The starting design is a 69-residue minibinder with three helices, and it has no reliably predicted position on its target, a putative pre-16S rRNA nuclease from Chloroflexota.

Target sequence: MTILCLDVGDRRIGLAVSDPSNLLAIPLGAIRRTRRESDIDAVIRHATERNADRLAVGMPLSLNGRVGPQARKVNSFIQALGRRTSLPIHRVDERFSTAEAERRLRQAGVEPSRERERVDAAAAAVILQEYLDGLKAAERAEQGSQQP

Starting design: NDEDEGEEVDPDPLLALMNDVGKNSGMSRAARRAFMRHMREEVAEASPAELREMRRNFRFIAIIFPPPQ

Here is the predicted structure of the unmutated complex.
């Protein structure tokens, strides 16, 4: 199973993909947005090139978990994407992913303002890695409950 | 230098980097063996351009998912 993760922003869509064992999020880069239809075509092309079986999309919920204006834009994009692909689309909570990606880059001596595409890709990888870690934790809990 | 394009990538240091990333991401020994089996296959069949992309990506992963403190 291979998962393509999207961090949908106003100007760019950050991309990350899971490794074949679904253990590690691999940052890919970003799509520069133009029109929604072309943006979706690019997402589908990336999904095809990577043999993705699932799409994960970061949801920029507000701090209290409510759907704000940015989350509504992302939901609209997901609905349009869902009309153009049969791949399952999973929503992932990403409230702090961009700030976390910028913080990690600065700690490594990379200036985020000079590396916008890397920031977007890193944010998508942070989102995807949390999703993958959650799947692994759920799998371990299920296996433990089945070992009497 | 900072120029990776056109450079031939040695697969051995790349695989070592991938192994380190797997260890630093908290993979169990068994999970890391499976991950590395897949990575060896990918590297073995990769074009020179794909090897450069893999190296760029895994160097970036090492930055955003550093070793635990």
């Amino acid at each position: 199973m291979t998962i393509l993760c999207l961090d949908v922003g106003d100007r760019r869509i950050g991309l990350a993909v899971s490794d074949p064992s679904n253990l590690l999020a691999i940052p890919l880069g970003a799509i520069r947005r133009t029109r929604r239809e072309s943006d979706i075509d690019a997402v589908i092309r990336h999904a095809t090139e990577r043999n993705a079986d699932r799409l994960a999309v970061g949801m920029p919920l507000s701090l209290n978990g409510r759907v704000g204006p940015q989350a509504r834009k992302v939901n609209s994009f997901i609905q349009a994407l869902g009309r153009r692909t049969s791949l399952p689309i999973h929503r992932v909570d990403e409230r702090f992913s961009t700030a976390e990606a910028e913080r990690r880059l600065r700690q490594a001596g990379v200036e985020p303002s000079r590396e916008r595409e890397r920031v977007d890709a890193a944010a998508a990888a942070v989102i995807l890695q949390e999703y993958l870690d959650g799947l692994k934790a759920a799998e371990r809990a299920e296996q433990g409950s089945q070992q009497p | 230098n900072d120029e990776d394009e056109g450079e031939e990538v040695d697969p051995d240091p790349l695989l070592a980097l991938m192994n380190d990333v797997g260890k630093n991401s908290g993979m169990s020994r068994a999970a890391r063996r499976a991950f590395m089996r897949h990575m060896r296959e990918e590297v073995a069949e990769a074009s020179p351009a794909e090897l450069r992309e893999m190296r760029r990506n895994f160097r970036f992963i090492a930055i955003i998912f550093p070793p635990p403190q």

All structures and effects on binding described here are computed predictions, and none is measured. Each candidate makes one mutation in the baseline, the best design up to that point.

## Candidate 1: F35I

F35I, in the binder's second helix, scores about level with the starting design. It exchanges an aromatic ring for a smaller, branched hydrophobic side chain. Neither version settles convincingly on the target, so there are no dependable contacts to compare. The starting design remains the baseline.

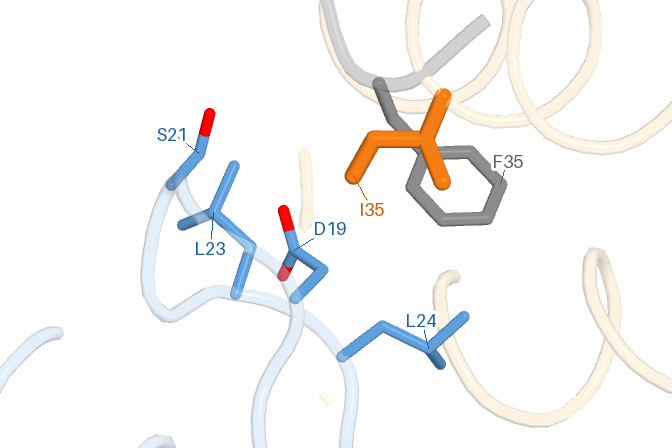
F35I with the old side chain in gray, the new one in orange, and target residues D19, S21, L23 and L24 in blue. In every panel, a dashed line is a polar contact in that particular model; the text goes by what most predictions agree on, which may be fewer bonds.

## Candidate 2: I63R

Predicted binding is essentially unchanged by I63R in the third helix. A long, positively charged side chain replaces a hydrophobic one, but the binder's placement stays uncertain, and the mutation is not kept.

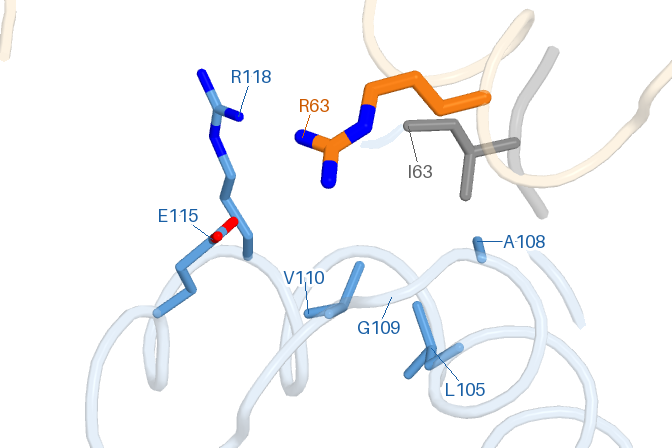
I63R with target residues including L105, A108, E115 and R118.

## Candidate 3: M39K

M39K puts a positive charge in the second helix and brings no clear predicted gain or loss, so it is set aside. The binder still lacks a defined position. A tie between two such designs says little about what the residue would do in a formed interface.

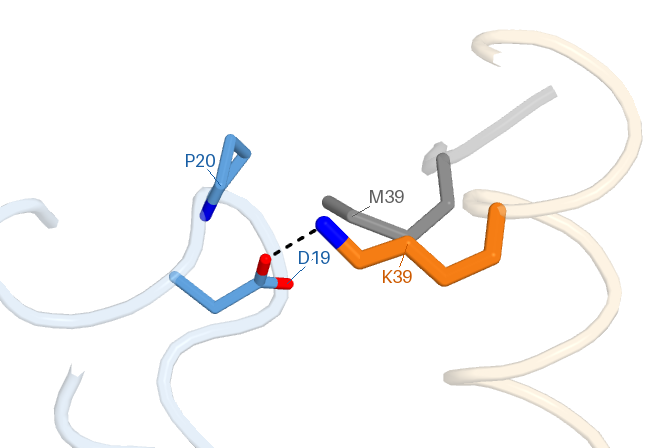
M39K with target residues D19 and P20.

## Candidate 4: S25I

S25I, in the first helix, scores far above the baseline. The binder now takes up a definite position, with its I25 resting against L24 in a target loop. Serine is small and polar, whereas isoleucine can cover an exposed leucine with nonpolar surface, which probably helps anchor the complex. This candidate becomes the baseline.

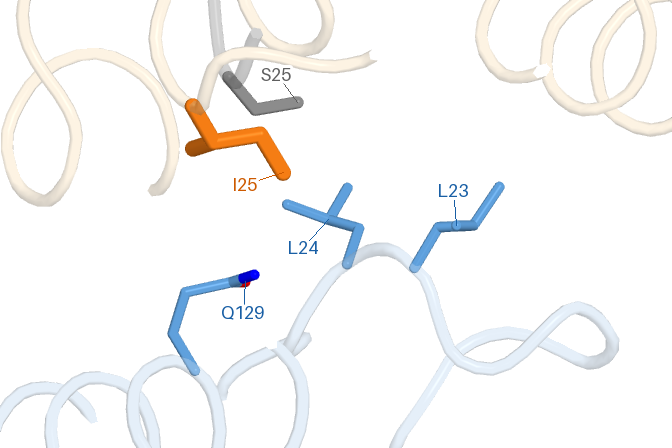
S25I with target residues L23, L24 and Q129.

## Candidate 5: I25Y

I25Y, at the same first-helix position, produces a large predicted loss. Where isoleucine lies against target L24, tyrosine leaves the whole binder without a reliable placement. Its long ring and polar hydroxyl may fit poorly in a spot suited to a compact aliphatic group. The baseline keeps I25.

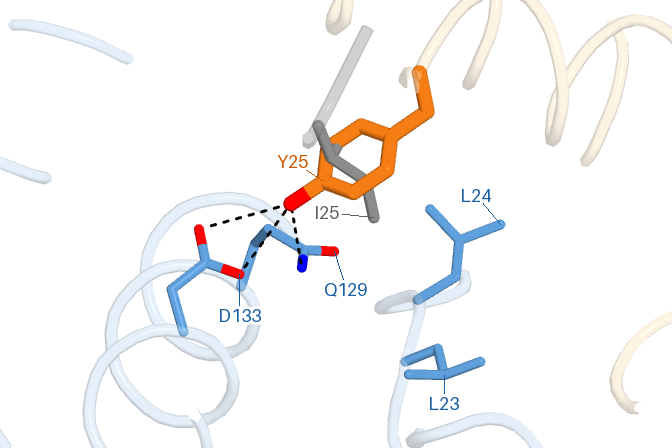
I25Y with target residues L23, L24, Q129 and D133.

## Candidate 6: A34R

With A34R in the second helix, predicted binding is stronger. The alanine has no consistent contact with the target, and the arginine only grazes target S21. One helical turn away, however, binder H38 gains a hydrogen bond to that serine. The benefit may therefore be indirect, through a small change in how the helix meets the target loop. A34R is carried forward.

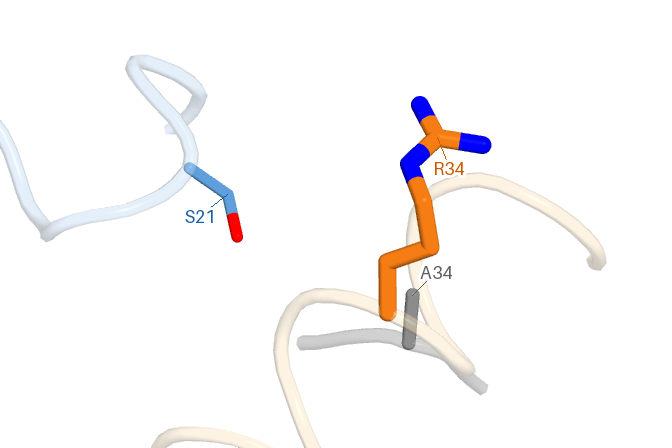
A34R with target residue S21.

## Candidate 7: A31E

A31E, also in the second helix, gives a predicted gain. Alanine touches only target L23. Glutamate preserves that contact, lies along target K136, and forms salt bridges with both K136 and R140. These two basic residues sit a turn apart on a target helix, and an acidic side chain long enough to reach them is a likely reason for the gain. E31 joins the baseline.

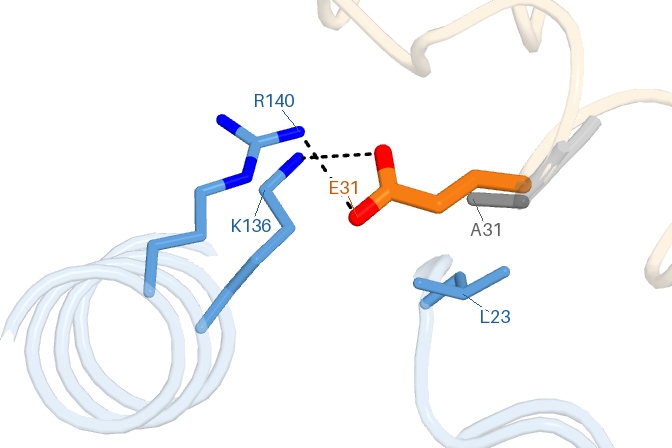
A31E with target residues L23, K136 and R140.

## Candidate 8: V21Q

The first-helix mutation V21Q scores below the baseline. Glutamine still meets target L24, as valine does, but binder F65 loses its own contact with that leucine. A longer side chain ending in a polar amide seems to disturb the hydrophobic group gathered around it. The binder retains V21.

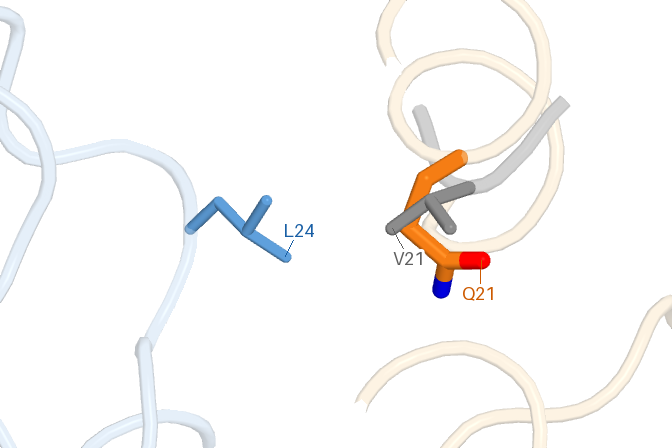
V21Q with target residue L24.

## Candidate 9: F65N

Predicted binding is weaker with F65N, in the loop after the third helix. The phenylalanine spans target L24, A25, A125, V126 and Q129, while asparagine only brushes L24, R104 and Q129. Packing also disappears between binder E31 and target K136, and between binder I64 and target P27. A new hydrogen bond from binder N57 to the backbone of target P27 apparently cannot offset the lost nonpolar contact in this design. F65 stays.

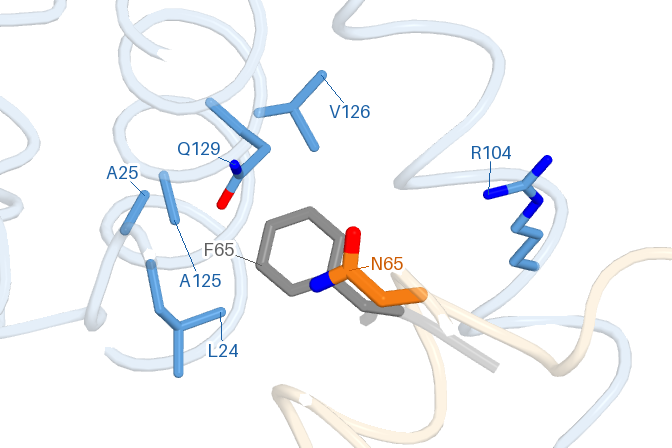
F65N with target residues L24, A25, R104, A125, V126 and Q129.

## Candidate 10: M27V

M27V, in the loop between the first two helices, scores far below the baseline. Both side chains touch target L23, and the only contact lost is the packing of binder E31 against target K136. That hardly explains so large a drop. Valine is shorter and branches next to the backbone, which might suit the loop less well than flexible methionine. The mutation is dropped.

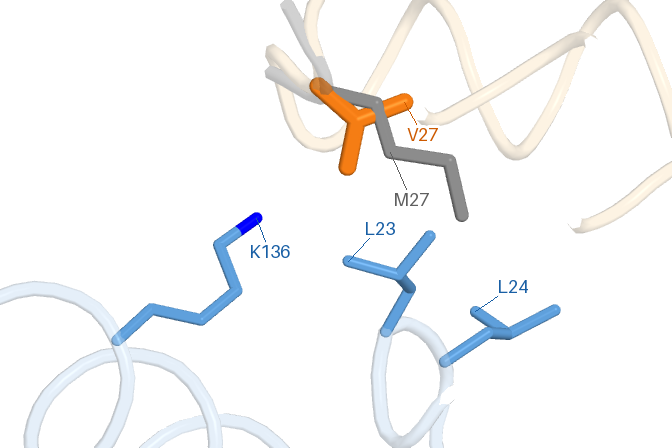
M27V with target residues L23, L24 and K136.

## Candidate 11: I61M

I61M in the third helix brings a predicted loss. Methionine meets the same target residues as isoleucine: L24, I26 and P27. Around it, binder I64 loses contact with target P27, binder N57 gains a hydrogen bond to that proline's backbone, and binder R56 comes up against target R118, placing two positive charges close together. The longer side chain may shift the helix into a less favorable position. The baseline is unchanged.

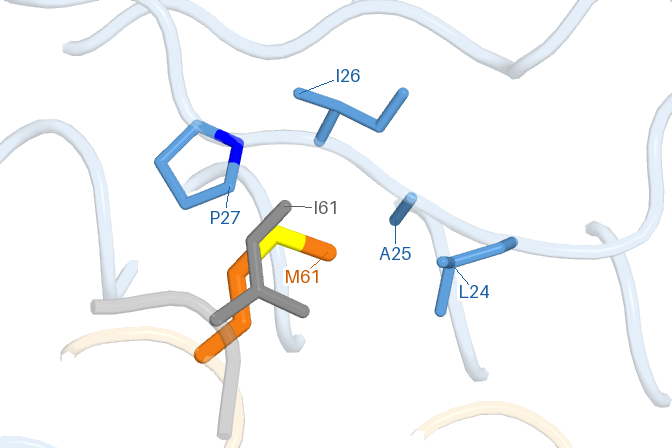
I61M with target residues L24, A25, I26 and P27.

## Candidate 12: F65M

F65M, in the binder's C-terminal loop, makes predicted binding much weaker. Methionine still reaches target A125 and Q129 but gives up L24, A25 and V126. The third helix rearranges its contacts too: binder I64 replaces I63 against target L105, binder F60 meets target A122, and binder N57 hydrogen bonds to the backbone of target P27. Hydrophobicity alone appears insufficient here, perhaps because a narrow chain cannot cover the same surface as a flat ring. F65 is retained.

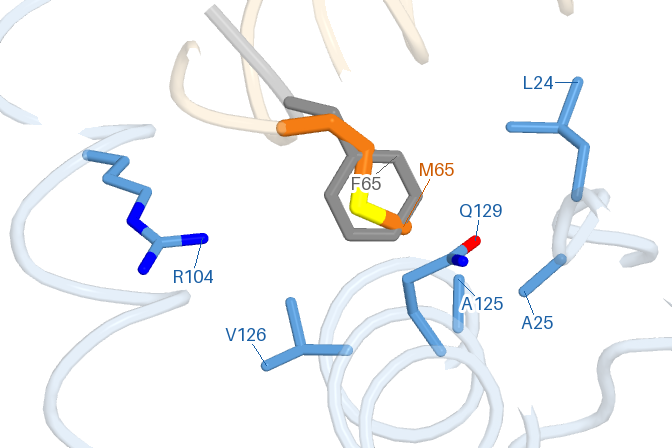
F65M with target residues L24, A25, R104, A125, V126 and Q129.

## Candidate 13: F65V

A large predicted loss follows F65V at the same loop position. Valine holds none of the ring's contacts and seems too short to reach the target. Binder E31, I63 and I64 also lose their packing against target K136, L105 and P27, respectively. The hydrogen bond from binder N57 to the backbone of target P27 appears again without rescuing the design, and the baseline stands. The contacts do not fully explain why valine and methionine both fare worse than polar asparagine.

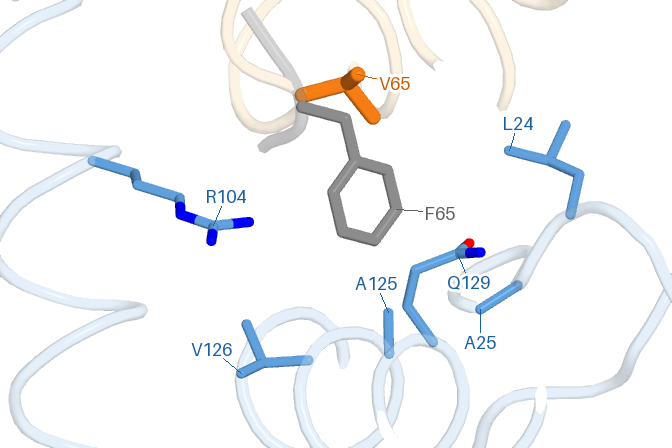
F65V with target residues L24, A25, R104, A125, V126 and Q129.

## Candidate 14: I25V

I25V in the first helix scores on a par with the baseline. Valine keeps the contact with target L24 and adds Q129, while the backbones of binder V25 and G26 hydrogen bond to target K136 and R140, respectively. In exchange, binder E31 loses its salt bridge to target K136, and binder F65 leaves target L24. These changes plausibly cancel. Either compact, branched side chain seems to serve, and I25 stays.

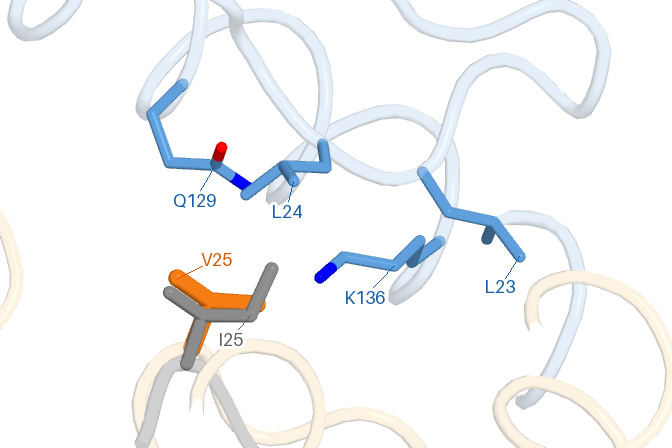
I25V with target residues L23, L24, Q129 and K136.

## Candidate 15: I61A

Predicted binding is stronger with I61A in the third helix. Alanine keeps only target P27, giving up L24 and I26, and binder I63 leaves target L105. Other parts of the helix gain, however: binder F58 meets target I26, binder F60 meets target A122, and binder E53 forms a salt bridge with target R50. Together with the predicted loss for methionine, this suggests that a small side chain here lets the helix seat better. I61A enters the baseline.

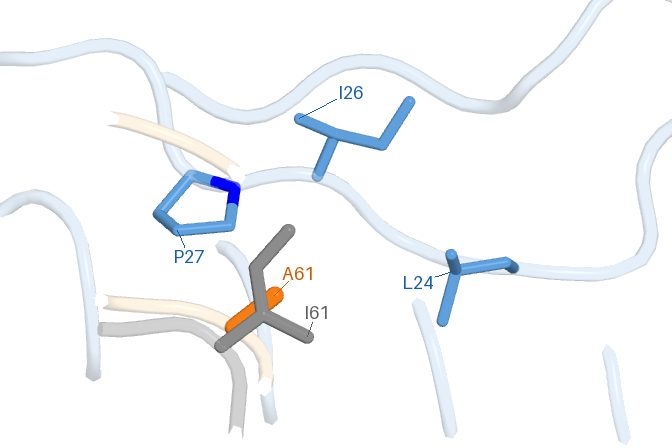
I61A with target residues L24, I26 and P27.

## Candidate 16: H38R

H38R in the second helix leaves predicted binding about where it is. Histidine lies against target P20 and S21 and hydrogen bonds to the serine, whereas arginine keeps only the proline contact. Binder M39 also comes to rest on target P20, which may compensate. The hydrogen bond looks dispensable in this setting, but with no clear gain the baseline keeps H38.

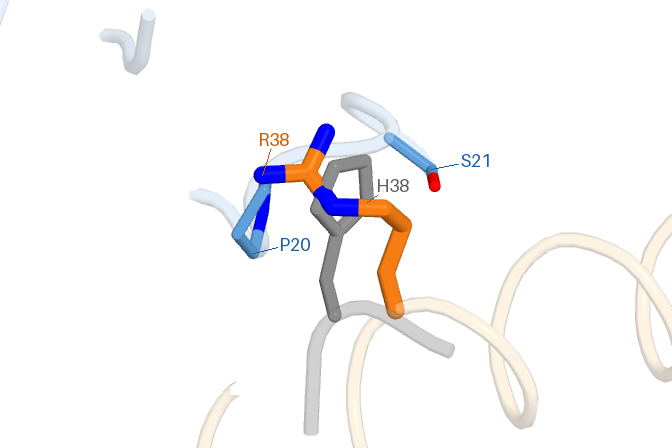
H38R with target residues P20 and S21.

## Candidate 17: F65N

F65N, now made in the baseline that carries A61, scores about the same as that baseline. The loop gives up the ring's contacts with target L24, A25, A125 and Q129, and asparagine instead hydrogen bonds to target R104. Binder I64 also meets R104 and binder M39 reaches target P20, while binder A61 leaves target P27.

The same mutation gives a predicted loss in candidate 9, so its effect depends on the surrounding design. The reseated third helix may let asparagine make a useful polar contact in place of the ring's packing. The mutation is not carried forward.

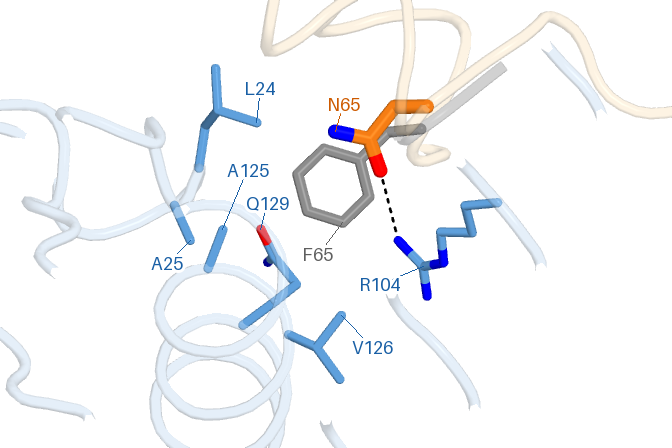
F65N with target residues including L24, R104, A125 and Q129.

## Candidate 18: E42S

E42S in the second helix makes no appreciable difference to predicted binding. Glutamate only skims target P20, and serine has no persistent contact. The position seems to lie at the rim of the interface, where losing this charge costs little. The baseline keeps E42.

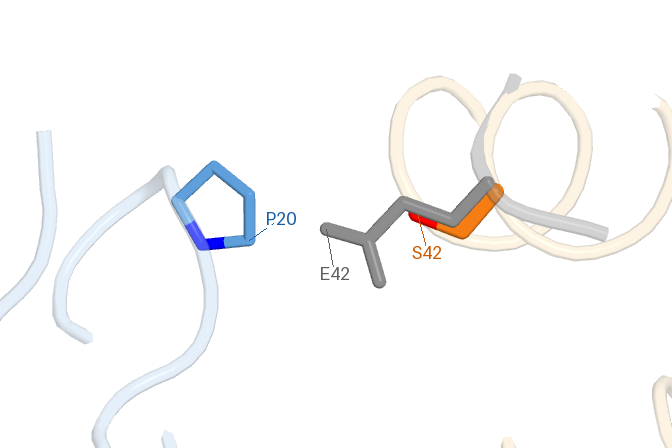
E42S with target residue P20.

## The best design and what the target favors

Candidate 15 is the best design overall, combining S25I, A31E, A34R and I61A. It scores far above the starting design and has a confidently predicted interface.

Final sequence: NDEDEGEEVDPDPLLALMNDVGKNIGMSRAERRRFMRHMREEVAEASPAELREMRRNFRFAAIIFPPPQ

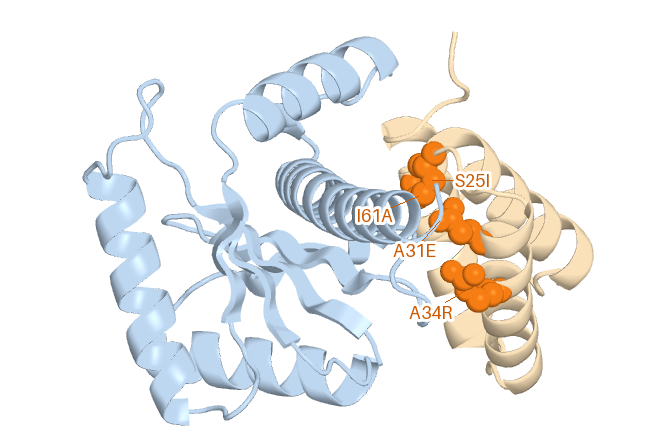
The whole final complex, with the target in pale blue, the binder in pale orange, and side chains that differ from the start as orange spheres.

The predictions favor a binder that surrounds target L23 and L24 with nonpolar side chains. Binder V21, I25, F35, F58 and F65 gather around L24, while binder M27 covers L23. Binder position 25 does best with isoleucine or valine, and far worse with serine or tyrosine. Valine is preferred to glutamine at position 21, and methionine is strongly preferred to valine at position 27.

Along the third helix, the predictions favor a small residue at binder position 61, facing target P27: alanine scores above isoleucine, and isoleucine above methionine. Larger neighbors supply the packing, with binder F58 on target I26, binder F60 and I64 on target P27 and A122, and binder I63 on target A108. Phenylalanine is the most dependable choice at binder position 65. Methionine and valine, tried only alongside I61, bring large predicted losses, and asparagine matches the ring only alongside A61.

Around this hydrophobic center, the predictions favor complementary charge, most clearly glutamate at binder position 31 facing target K136 and R140. Binder E53 also pairs with target R50, though no candidate isolates its contribution. Arginine is preferred to alanine at binder position 34, possibly for an indirect reason, while positions 38 and 42, near target P20, tolerate the substitutions tried.